Biochemist: A methionine on a helix of the target meets both the heavy and light chains of this antibody Fv. The target is PTS fructose transporter subunit IIB from Enterococcus.

Its sequence is: MTKIVAVTACIAGIAHTYMAKANLEKFAKKKGLDIKVETQGAMGIENKLSISDVSEADVVIFAVDTNVSERGRFDGKPILTVGTSEVVKDGEETIDEAIALINK

The starting Fv is: VH: EVQLVESGAEVKKPGSSVKVSCKASGDVDELAAFSWVRQAPGQGLEWMGGIIPFLDMTNYAQKFQGRVTITADESTSTAYMELSSLRSEDTAVYYCARLEYPDPKKEGEVDLEEVWGQGTTVTVSS VL: QSALTQPASVSGSLGQSVTISCTGSSSDYFSKLAVSWYQQHPGKAPNLMIYDNKRLSGVSNRFSGSKSGNTASLTISGLQAEDEADYYCSSQASVLYVVFGGGTKLTVL

Predicted starting complex, target first:
Amino acid sequence: MTKIVAVTACIAGIAHTYMAKANLEKFAKKKGLDIKVETQGAMGIENKLSISDVSEADVVIFAVDTNVSERGRFDGKPILTVGTSEVVKDGEETIDEAIALINK
Amino acid sequence: EVQLVESGAEVKKPGSSVKVSCKASGDVDELAAFSWVRQAPGQGLEWMGGIIPFLDMTNYAQKFQGRVTITADESTSTAYMELSSLRSEDTAVYYCARLEYPDPKKEGEVDLEEVWGQGTTVTVSS
Amino acid sequence: QSALTQPASVSGSLGQSVTISCTGSSSDYFSKLAVSWYQQHPGKAPNLMIYDNKRLSGVSNRFSGSKSGNTASLTISGLQAEDEADYYCSSQASVLYVVFGGGTKLTVL
């Protein structure tokens, strides 16, 4: 089963961070994919991705408008970087783009 | 410009349910949230729950969990709030509000549009 | 279950300034959240005045919001009779979770 990990983070730290997370989870579930989403918002890092989560992931999504904290965890993984607004408006396209990055 | 029209006043008996509608008209953005806020006579504002239909996201205040159901019909731009097992303490004005969340990447400008309905009075007579 | 504390009432004379406080908890990360201020006249729906310390379009520049640590403040300068109303602060603890303060009745003397 394809495994996706994601980080969402926006400048304001709340609305788009969680809306992007919700939309990624919605479309991953619709496509039968495994996803775990960490948020980096006003409440700090939530649902933090472990070393094993990242190691087992086939692709990483950064749905972000700001820098990702502790970015070194993701070195060596294929990473799709998009803005939070793009994910909120089209979560399905974001998931499809991430899958396509795996197959390159 | 968005306008919200709520359904008319209701008089209910204890133990029954009420379903209030909130129809949005005008230049409606699909990413908007609908919130339900009530206000008992002489009391403050109390958030009940909300929905973002495009994202299939719904959440309820803990106090109302199990008694409130919020749904939406995207084709008619209408949100619904149903409160069950009514009691006299549920006598209140029930407001719907619609909020658009600003894009955080915009140049520091907040272009927020928030619109409230005029409220639906629900009276629970004992 | 309000996490936001407001004074029950404040008063001021015509032409003066008043400040209404709104205190949240550090465990809720209140200092990092956007705080909104609402005005409500009797018999009417609340009206959003301030979002994240910024005035909404059409709101008089006599109204200003600020936040320091876990306390947000609404300041109304040049008080007018029309400012007599109830004022509520709110914060958004998550995307679909709003917490209101208990409200403050402003009396203009």
């Amino acid at each position: 089963m394809t495994k996706i990990v994601a980080v969402t983070a926006c400048i304001a730290g709340i609305a788009h961070t969680y809306m992007a997370k919700a939309n990624l989870e919605k479309f991953a579930k619709k496509k039968g994919l495994d996803i775990k989403v960490e948020t980096q918002g006003a409440m700090g890092i939530e649902n933090k991705l472990s070393i094993s989560d990242v190691s087992e992931a086939d692709v990483v999504i950064f749905a972000v408008d700001t820098n990702v904290s502790e970015r070194g965890r993701f070195d060596g993984k294929p990473i799709l970087t998009v803005g939070t607004s793009e994910v909120v408006k089209d979560g399905e396209e974001t998931i499809d783009e991430a899958i396509a990055l795996i197959n390159k | 410009e968005v306008q919200l029209v709520e359904s008319g006043a209701e008089v209910k008996k204890p133990g029954s349910s009420v379903k209030v509608s909130c129809k949005a008209s005008g230049d409606v953005d699909e990413l908007a949230a609908f919130s339900w806020v009530r206000q008992a006579p002489g009391q403050g504002l109390e958030w009940m729950g909300g929905i973002i239909p495009f994202l299939d996201m719904t959440n309820y205040a803990q106090k109302f969990q199990g008694r409130v159901t919020i749904t939406a019909d995207e084709s008619t731009s209408t949100a619904y709030m149903e409160l069950s097992s009514l009691r006299s303490e549920d006598t209140a004005v029930y407001y719907c509000a619609r909020l658009e969340y600003p894009d955080p990447k915009k140049e520091g400008e907040v272009d927020l549009e928030e619109v409230w309905g005029q409220g639906t009075t629900v009276t629970v007579s004992s | 279950q309000s996490a936001l504390t407001q004074p029950a009432s404040v008063s001021g004379s015509l032409g003066q300034s008043v400040t209404i406080s709104c205190t949240g908890s550090s465990s809720d990360y209140f200092s990092k959240l956007a705080v909104s201020w609402y005005q409500q006249h009797p018999g009417k729906a609340p009206n959003l005045m301030i979002y994240d310390n910024k005035r909404l379009s059409g709101v008089s520049n006599r109204f200003s919001g600020s936040k320091s640590g876990n306390t947000a403040s609404l300041t109304i300068s040049g008080l007018q009779a029309e400012d007599e109303a109830d004022y509520y602060c709110s914060s958004q603890a998550s995307v679909l979770y709003v917490v209101f303060g208990g409200g403050t009745k402003l009396t203009v003397l």

How do the two fit together?

Structural biologist: The structures and binding effects I describe are all predictions, and none is measured. Numbering runs sequentially along each chain, with antibody residues marked heavy or light and target residues unmarked. Your methionine is Met19, which lies against heavy Leu55, heavy Tyr101 and light Val95.

Biochemist: The starting design is our template until a variant beats it. What do heavy D56G and D103F do?

Structural biologist: Heavy Asp56 in CDR-H2 forms a salt bridge with Lys26, and heavy Asp103 in CDR-H3 hydrogen-bonds to Ser85. The calculation disfavors the variant and cannot place it reliably. Neither new residue can replace those polar side-chain interactions, which may explain the loss.

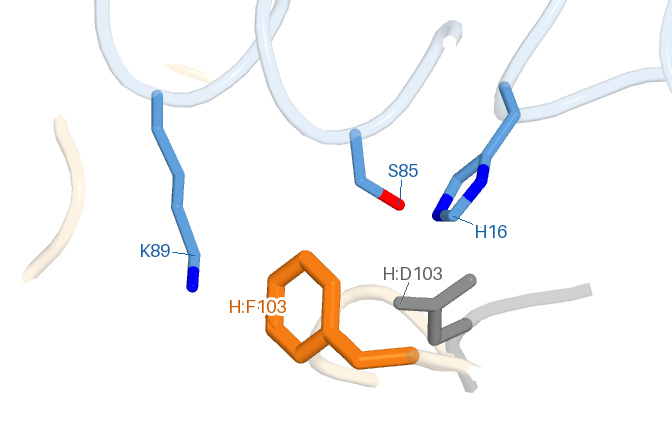
Heavy D103F is shown near His16, Ser85 and Lys89, with the old side chain gray, the new one orange and target residues blue. Only one of the repeated predictions is pictured each time, with dashes for its possible hydrogen bonds; the text follows the consensus of the predictions, so the two can differ.

Biochemist: What about heavy E113K with light Y97D?

Structural biologist: These sit in CDR-H3 and CDR-L3, and neither old residue keeps a contact with the target. The pair is favored and becomes the template. The new residues also lack steady contacts, so any benefit is presumably indirect. Elsewhere, light Lys32 gains Met43, and light Ser94 meets Tyr18 as light Val95 leaves it.

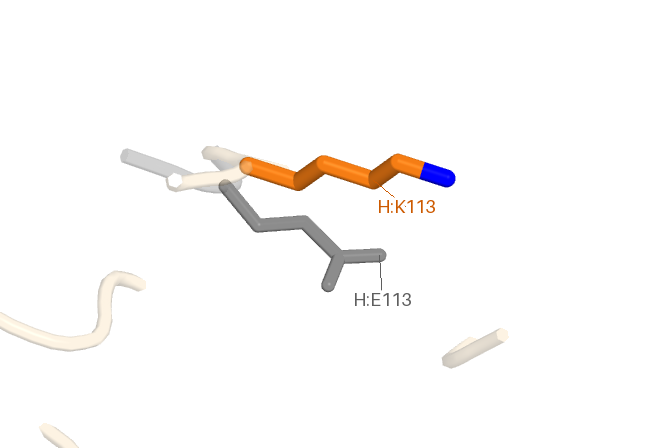
Heavy E113K is shown, with no target residue near enough to draw.

Biochemist: And light K32V with L33Y, in CDR-L1?

Structural biologist: Light Lys32 rests against Met43 in a target loop, which light Leu33 just grazes. This variant is strongly disfavored, with no dependable binding geometry. Valine may lack lysine's reach, or the tyrosine ring may crowd the loop.

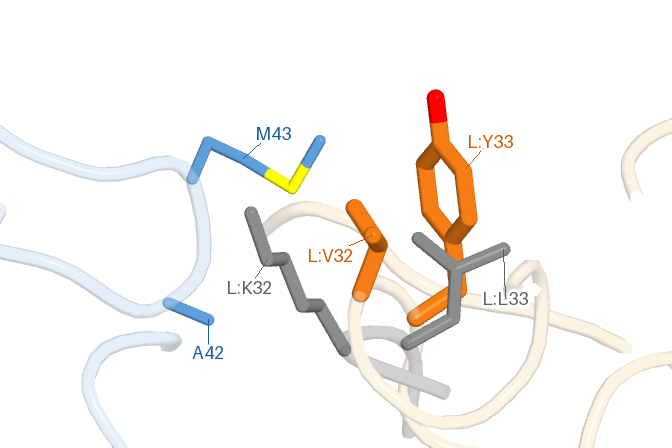
Light K32V and L33Y are overlaid on the template's pose beside Ala42 and Met43.

Biochemist: How do heavy F54Y and P104L fare?

Structural biologist: Heavy Phe54 in CDR-H2 hydrogen-bonds through its backbone to Lys26, while heavy Pro104 in CDR-H3 lies against His16. The calculation disfavors them by a wide margin and leaves the placement uncertain. Tyrosine could in principle keep a backbone bond, so I suspect the loss of proline's rigidity, though neither substitution is isolated.

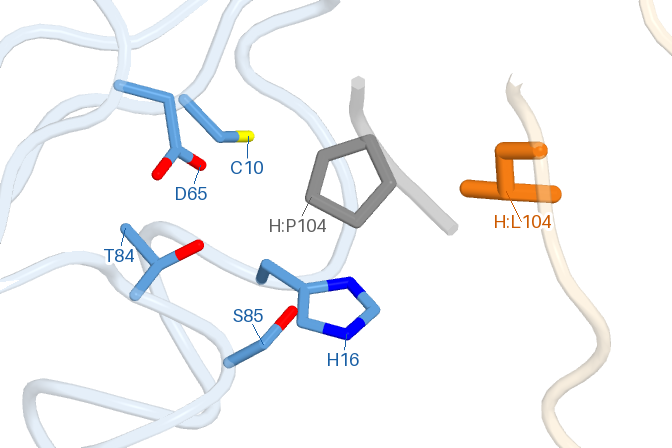
Heavy P104L is overlaid on the template's pose near Cys10, His16 and Asp65.

Biochemist: Suppose heavy P104L comes with light L33W instead.

Structural biologist: That replaces the proline on His16 and the leucine at the edge of Met43. Again the result is strongly disfavored, and no clear arrangement emerges. The shared substitution adds to the suspicion about losing proline, but a bulky tryptophan could be harmful by itself.

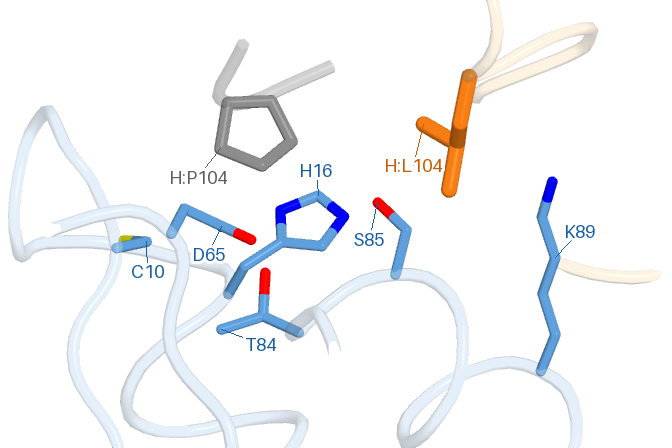
Heavy P104L in this variant is superimposed on the template's pose near His16, Thr84 and Ser85.

Biochemist: What happens with heavy L31D and P102L?

Structural biologist: Heavy Leu31 in CDR-H1 contacts Val88 on a target helix, and heavy Pro102 in CDR-H3 brushes His16. The pair is heavily disfavored, and its contacts cannot be read with confidence. A carboxylate is a poor partner for valine, and removing proline may also loosen the loop.

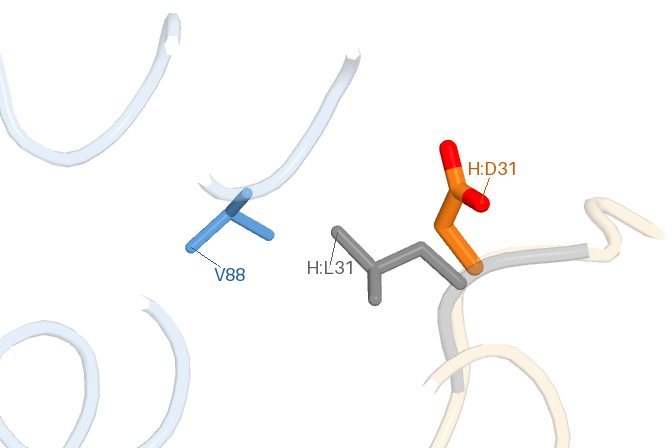
Heavy L31D is overlaid on the template's pose next to Val88.

Biochemist: And heavy D103E with K105T, both in CDR-H3?

Structural biologist: In this template, heavy Asp103 only skims Ser85, as heavy Lys105 does Asp65. The calculation strongly disfavors the variant and finds no settled position for it. Such faint contacts do not explain so large a drop, though side-chain length or the lost positive charge could matter.

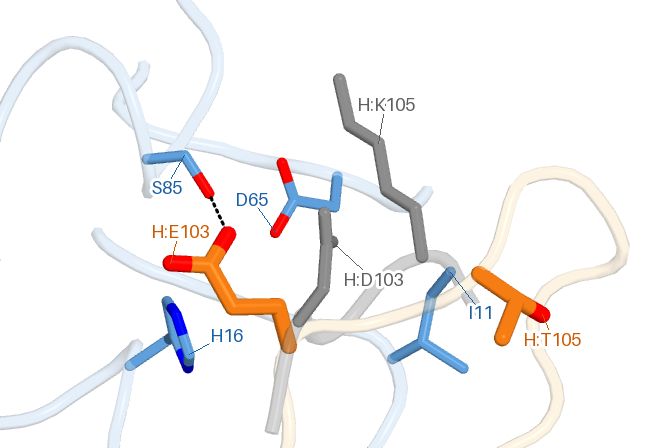
Heavy D103E and K105T appear with Ile11, His16, Asp65 and Ser85.

Biochemist: What of heavy L55V with light V95P?

Structural biologist: Heavy Leu55 in CDR-H2 lies against Met19 and Asn23. Light Val95 in CDR-L3 shares a backbone-to-backbone hydrogen bond with Ile14. The calculation favors this variant, so both substitutions enter the template. Heavy Val55 keeps the same partners, light Pro95 settles against Ala15 and Tyr18, and light Ala93 gains Met43. Proline may stiffen the loop while offering the helix a nonpolar ring, making up for the lost hydrogen bond.

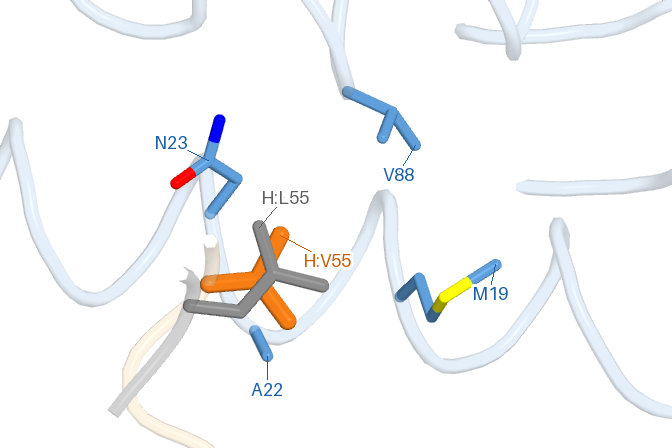
Heavy L55V is shown among Met19, Ala22, Asn23 and Val88.

Biochemist: What if heavy V55L restores that leucine, alongside heavy L31I?

Structural biologist: Heavy Val55 touches Met19 and Asn23, and heavy Leu31 now touches Met19 and Val88. The combination is disfavored. Both positions keep their partners, and heavy Ile31 adds Lys89. Other contacts shift: light Asp52 gains a hydrogen bond to the Gly13 backbone, for example, while heavy Ile52 loses its packing with Met19, heavy Asp56 with Lys26 and light Tyr29 with Met43. The altered shapes may seat the Fv less well.

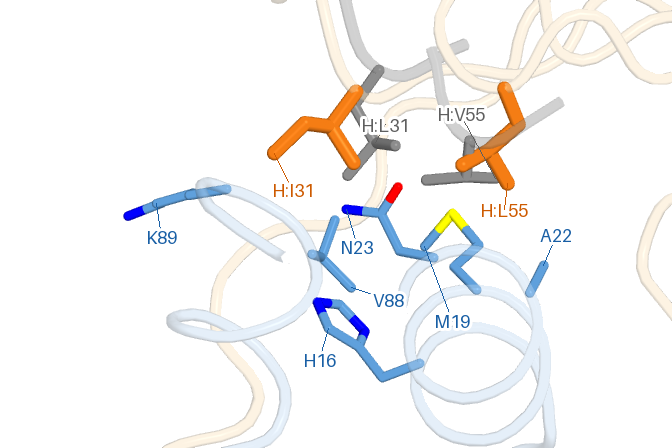
Heavy V55L and L31I appear with Met19, Asn23, Val88 and Lys89.

Biochemist: How about heavy V55T with light L33F?

Structural biologist: The valine sits on Met19 and Asn23, and light Leu33 now rests on Met43. This pair is strongly disfavored, with no trustworthy placement. Threonine may bring an unwelcome hydroxyl next to methionine, or phenylalanine may be too large for the leucine's space.

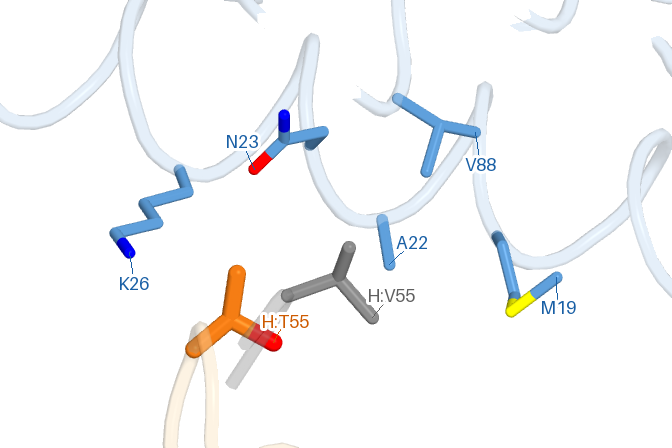
Heavy V55T is overlaid on the template's pose near Met19, Ala22 and Asn23.

Biochemist: Take heavy D56E and D103A together with light L33I.

Structural biologist: Heavy Asp56 pairs with Lys26, heavy Asp103 hydrogen-bonds to Ser85, and light Leu33 contacts Met43. The calculation disfavors the set. Glutamate preserves the salt bridge, but alanine only grazes His16 and Ser85, and isoleucine has no lasting contact. Heavy Lys105 also loses a salt bridge with Glu86. Those losses seem likelier causes than the longer acid.

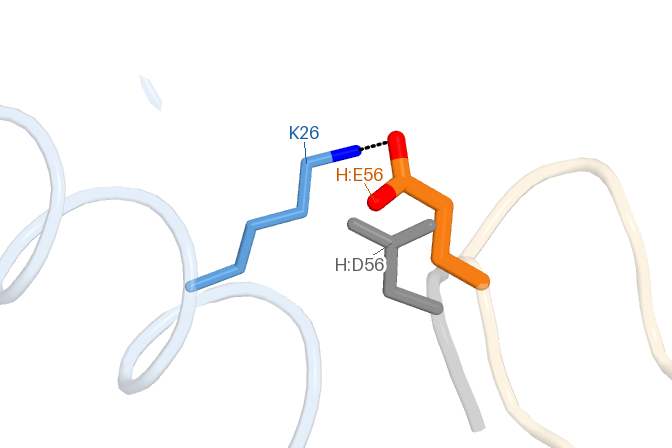
Heavy D56E is shown beside Lys26.

Biochemist: What do heavy P102L and D103Q give?

Structural biologist: They replace the proline that brushes His16 and the aspartate bonded to Ser85. The variant is heavily disfavored, and its docking is unresolved. Glutamine can still form hydrogen bonds, but its extra length, its lack of charge or the missing proline may disturb CDR-H3.

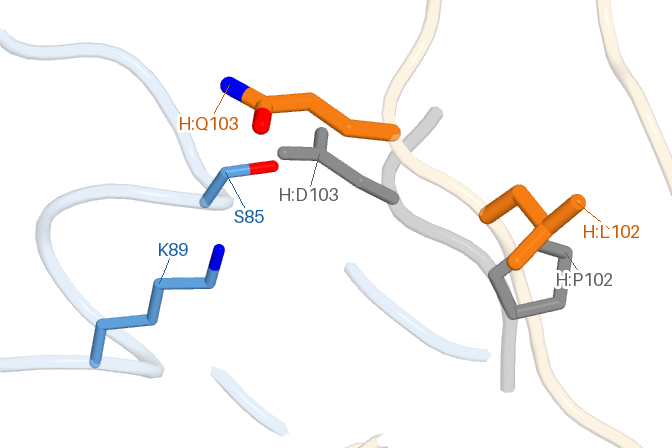
Heavy D103Q and P102L appear with Ser85 and Lys89.

Biochemist: And heavy I52L with light Y51W?

Structural biologist: Heavy Ile52 in CDR-H2 leans on Met19, while light Tyr51, a framework residue, is in marginal contact with Ile14. The calculation strongly disfavors them and offers no firm geometry. Both keep their chemical class, so altered branching or ring size may be the trouble.

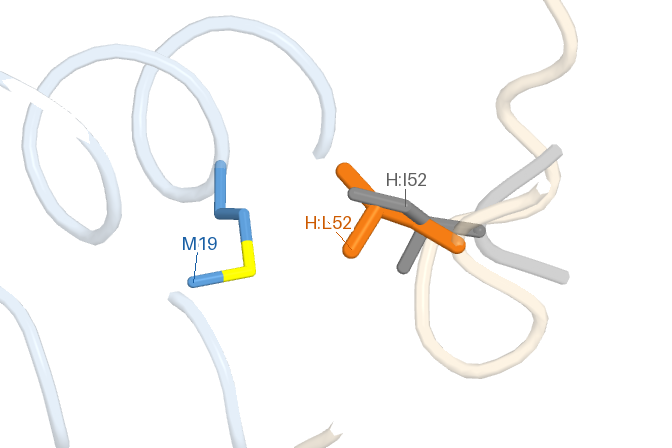
Heavy I52L is shown next to Met19.

Biochemist: Where do heavy M57F and P102S lead?

Structural biologist: Heavy Met57 in CDR-H2 spans Tyr18, Met19 and Ala22, and heavy Pro102 skims His16. The result is disfavored by a large margin. Phenylalanine retains only Ala22, and serine has no steady partner. A rigid ring probably follows the helix surface less well than flexible methionine, although losing proline may contribute.

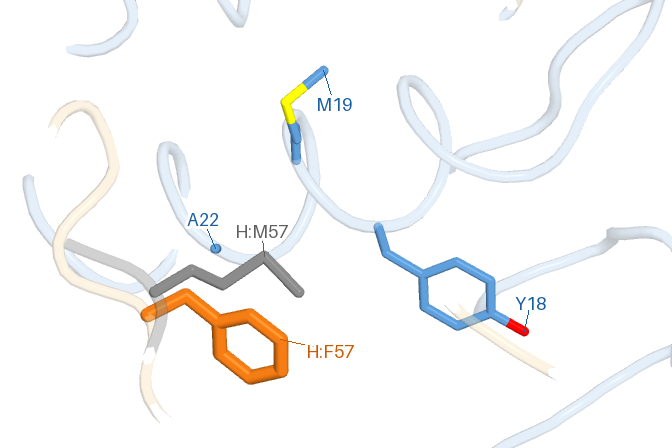
Heavy M57F appears with Tyr18, Met19 and Ala22.

Biochemist: In CDR-L3, what about light A93V, S94M and P95M?

Structural biologist: Light Ala93 touches Met43, light Ser94 touches Tyr18, and light Pro95 meets Ala15 and Tyr18. The calculation heavily disfavors this variant. Light Met94 keeps Tyr18, but light Val93 merely grazes Tyr18 and Met43, and light Met95 holds no contact. Heavy Asp56 also loses its packing against Lys26. The loop seems to fit best with compact residues.

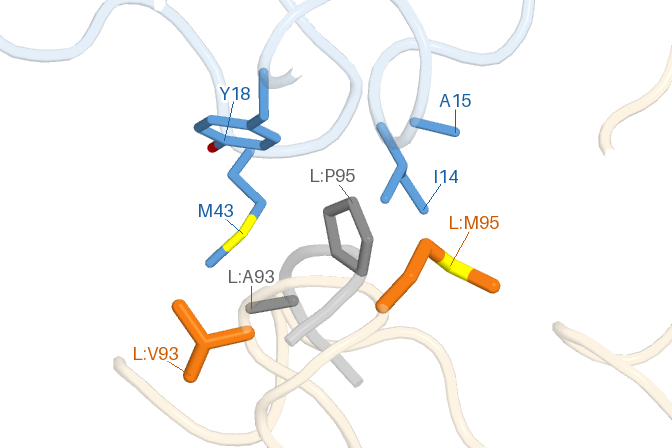
Light A93V and P95M are shown with Ile14, Ala15, Tyr18 and Met43.

Biochemist: How do heavy D56W and Y101M compare with the template?

Structural biologist: Heavy Asp56 holds Lys26, and heavy Tyr101 in CDR-H3 covers Ala15 and Met19. Replacing them is strongly disfavored, leaving no reliable complex to inspect. Tryptophan cannot form the salt bridge and methionine lacks tyrosine's broad face, so either could be responsible.

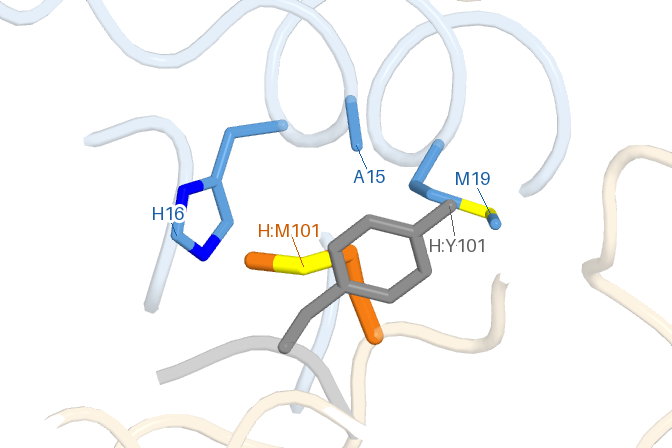
Heavy Y101M appears with Ala15, His16 and Met19.

Biochemist: What about heavy L31V and D111P with light D28N?

Structural biologist: Heavy Leu31 contacts Met19 and Val88. Neither heavy Asp111 in CDR-H3 nor light Asp28 in CDR-L1 steadily touches the target. This variant is favored and becomes the template. Heavy Val31 lies against Val88 and Lys89, while the other new residues still lack stable contacts. The smaller side chain may suit that helix, but loop stiffening or the removal of negative charge could equally be at work.

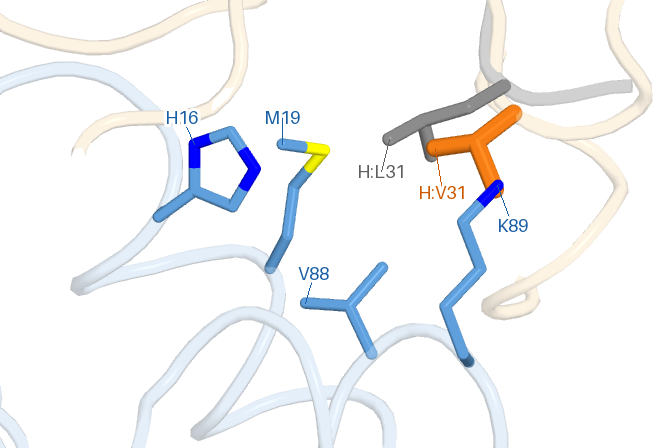
Heavy L31V is shown with His16, Met19, Val88 and Lys89.

Biochemist: And heavy D56S and K105N with light Y29M?

Structural biologist: Heavy Asp56 and heavy Lys105 form salt bridges with Lys26 and Glu86, respectively, and light Tyr29 in CDR-L1 rests on Met43. The calculation strongly disfavors the set. Serine still touches Lys26 and hydrogen-bonds to it, and light Met29 keeps Met43, but asparagine only brushes Ser85. Losing both charge pairs is the likeliest cost.

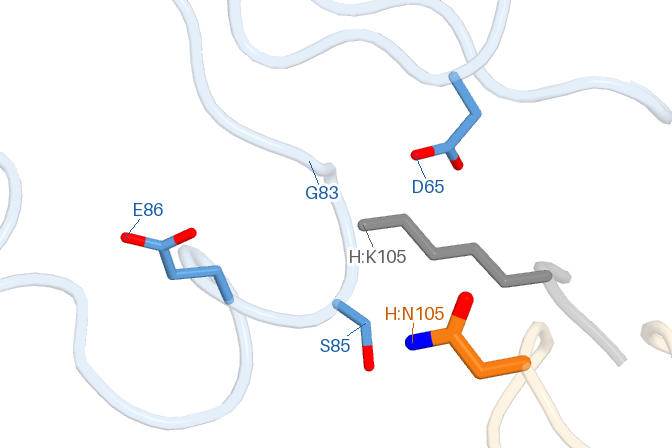
Heavy K105N appears with Asp65, Gly83, Ser85 and Glu86.

Biochemist: Which design is best overall?

Structural biologist: It is the template carrying heavy L31V, L55V, D111P and E113K with light D28N, V95P and Y97D. The calculation strongly favors it over the start, with moderate confidence in its predicted interface.

Its sequence is: VH: EVQLVESGAEVKKPGSSVKVSCKASGDVDEVAAFSWVRQAPGQGLEWMGGIIPFVDMTNYAQKFQGRVTITADESTSTAYMELSSLRSEDTAVYYCARLEYPDPKKEGEVPLKEVWGQGTTVTVSS VL: QSALTQPASVSGSLGQSVTISCTGSSSNYFSKLAVSWYQQHPGKAPNLMIYDNKRLSGVSNRFSGSKSGNTASLTISGLQAEDEADYYCSSQASPLDVVFGGGTKLTVL

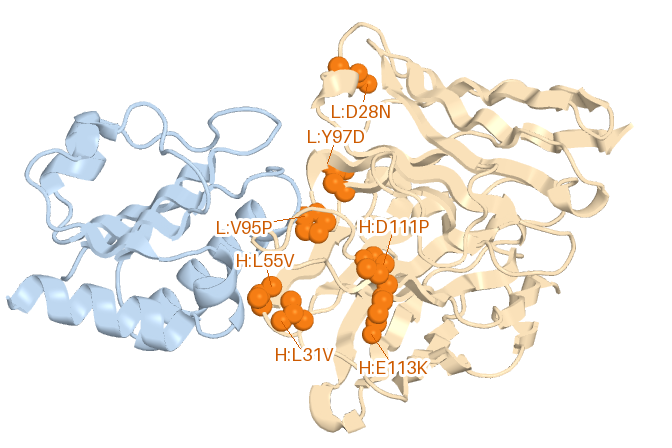
The whole final complex is shown with the target pale blue, the Fv pale orange and side chains that differ from the start as orange spheres.

Biochemist: So what does this target want from a binder?

Structural biologist: The predictions favor closely fitted nonpolar cover for the helix bearing Ala15, Tyr18, Met19 and Ala22. Heavy Ile52, Val55 and Met57 supply branched or flexible side chains, heavy Tyr101 an aromatic face, and light Ser94 and Pro95 a compact edge. Heavy Val31 offers a small hydrophobe to Val88, heavy Pro104 meets His16, and light Tyr29, Lys32, Leu33 and Ala93 gather around Met43.

Around that core, the favored design matches charges: heavy Asp56 with Lys26, heavy Asp29 with Lys89, and heavy Lys105 with Glu86. Heavy Asp103 adds a hydrogen bond to Ser85, as the backbone of heavy Phe54 does to Lys26.

The predictions argue against removing the charges at heavy 56 and 105, replacing heavy Asp103 or the prolines flanking it, putting aromatic rings at light 33 or heavy 57, and enlarging light 93 to 95. Every variant combines substitutions, so each preference at a single position remains an inference.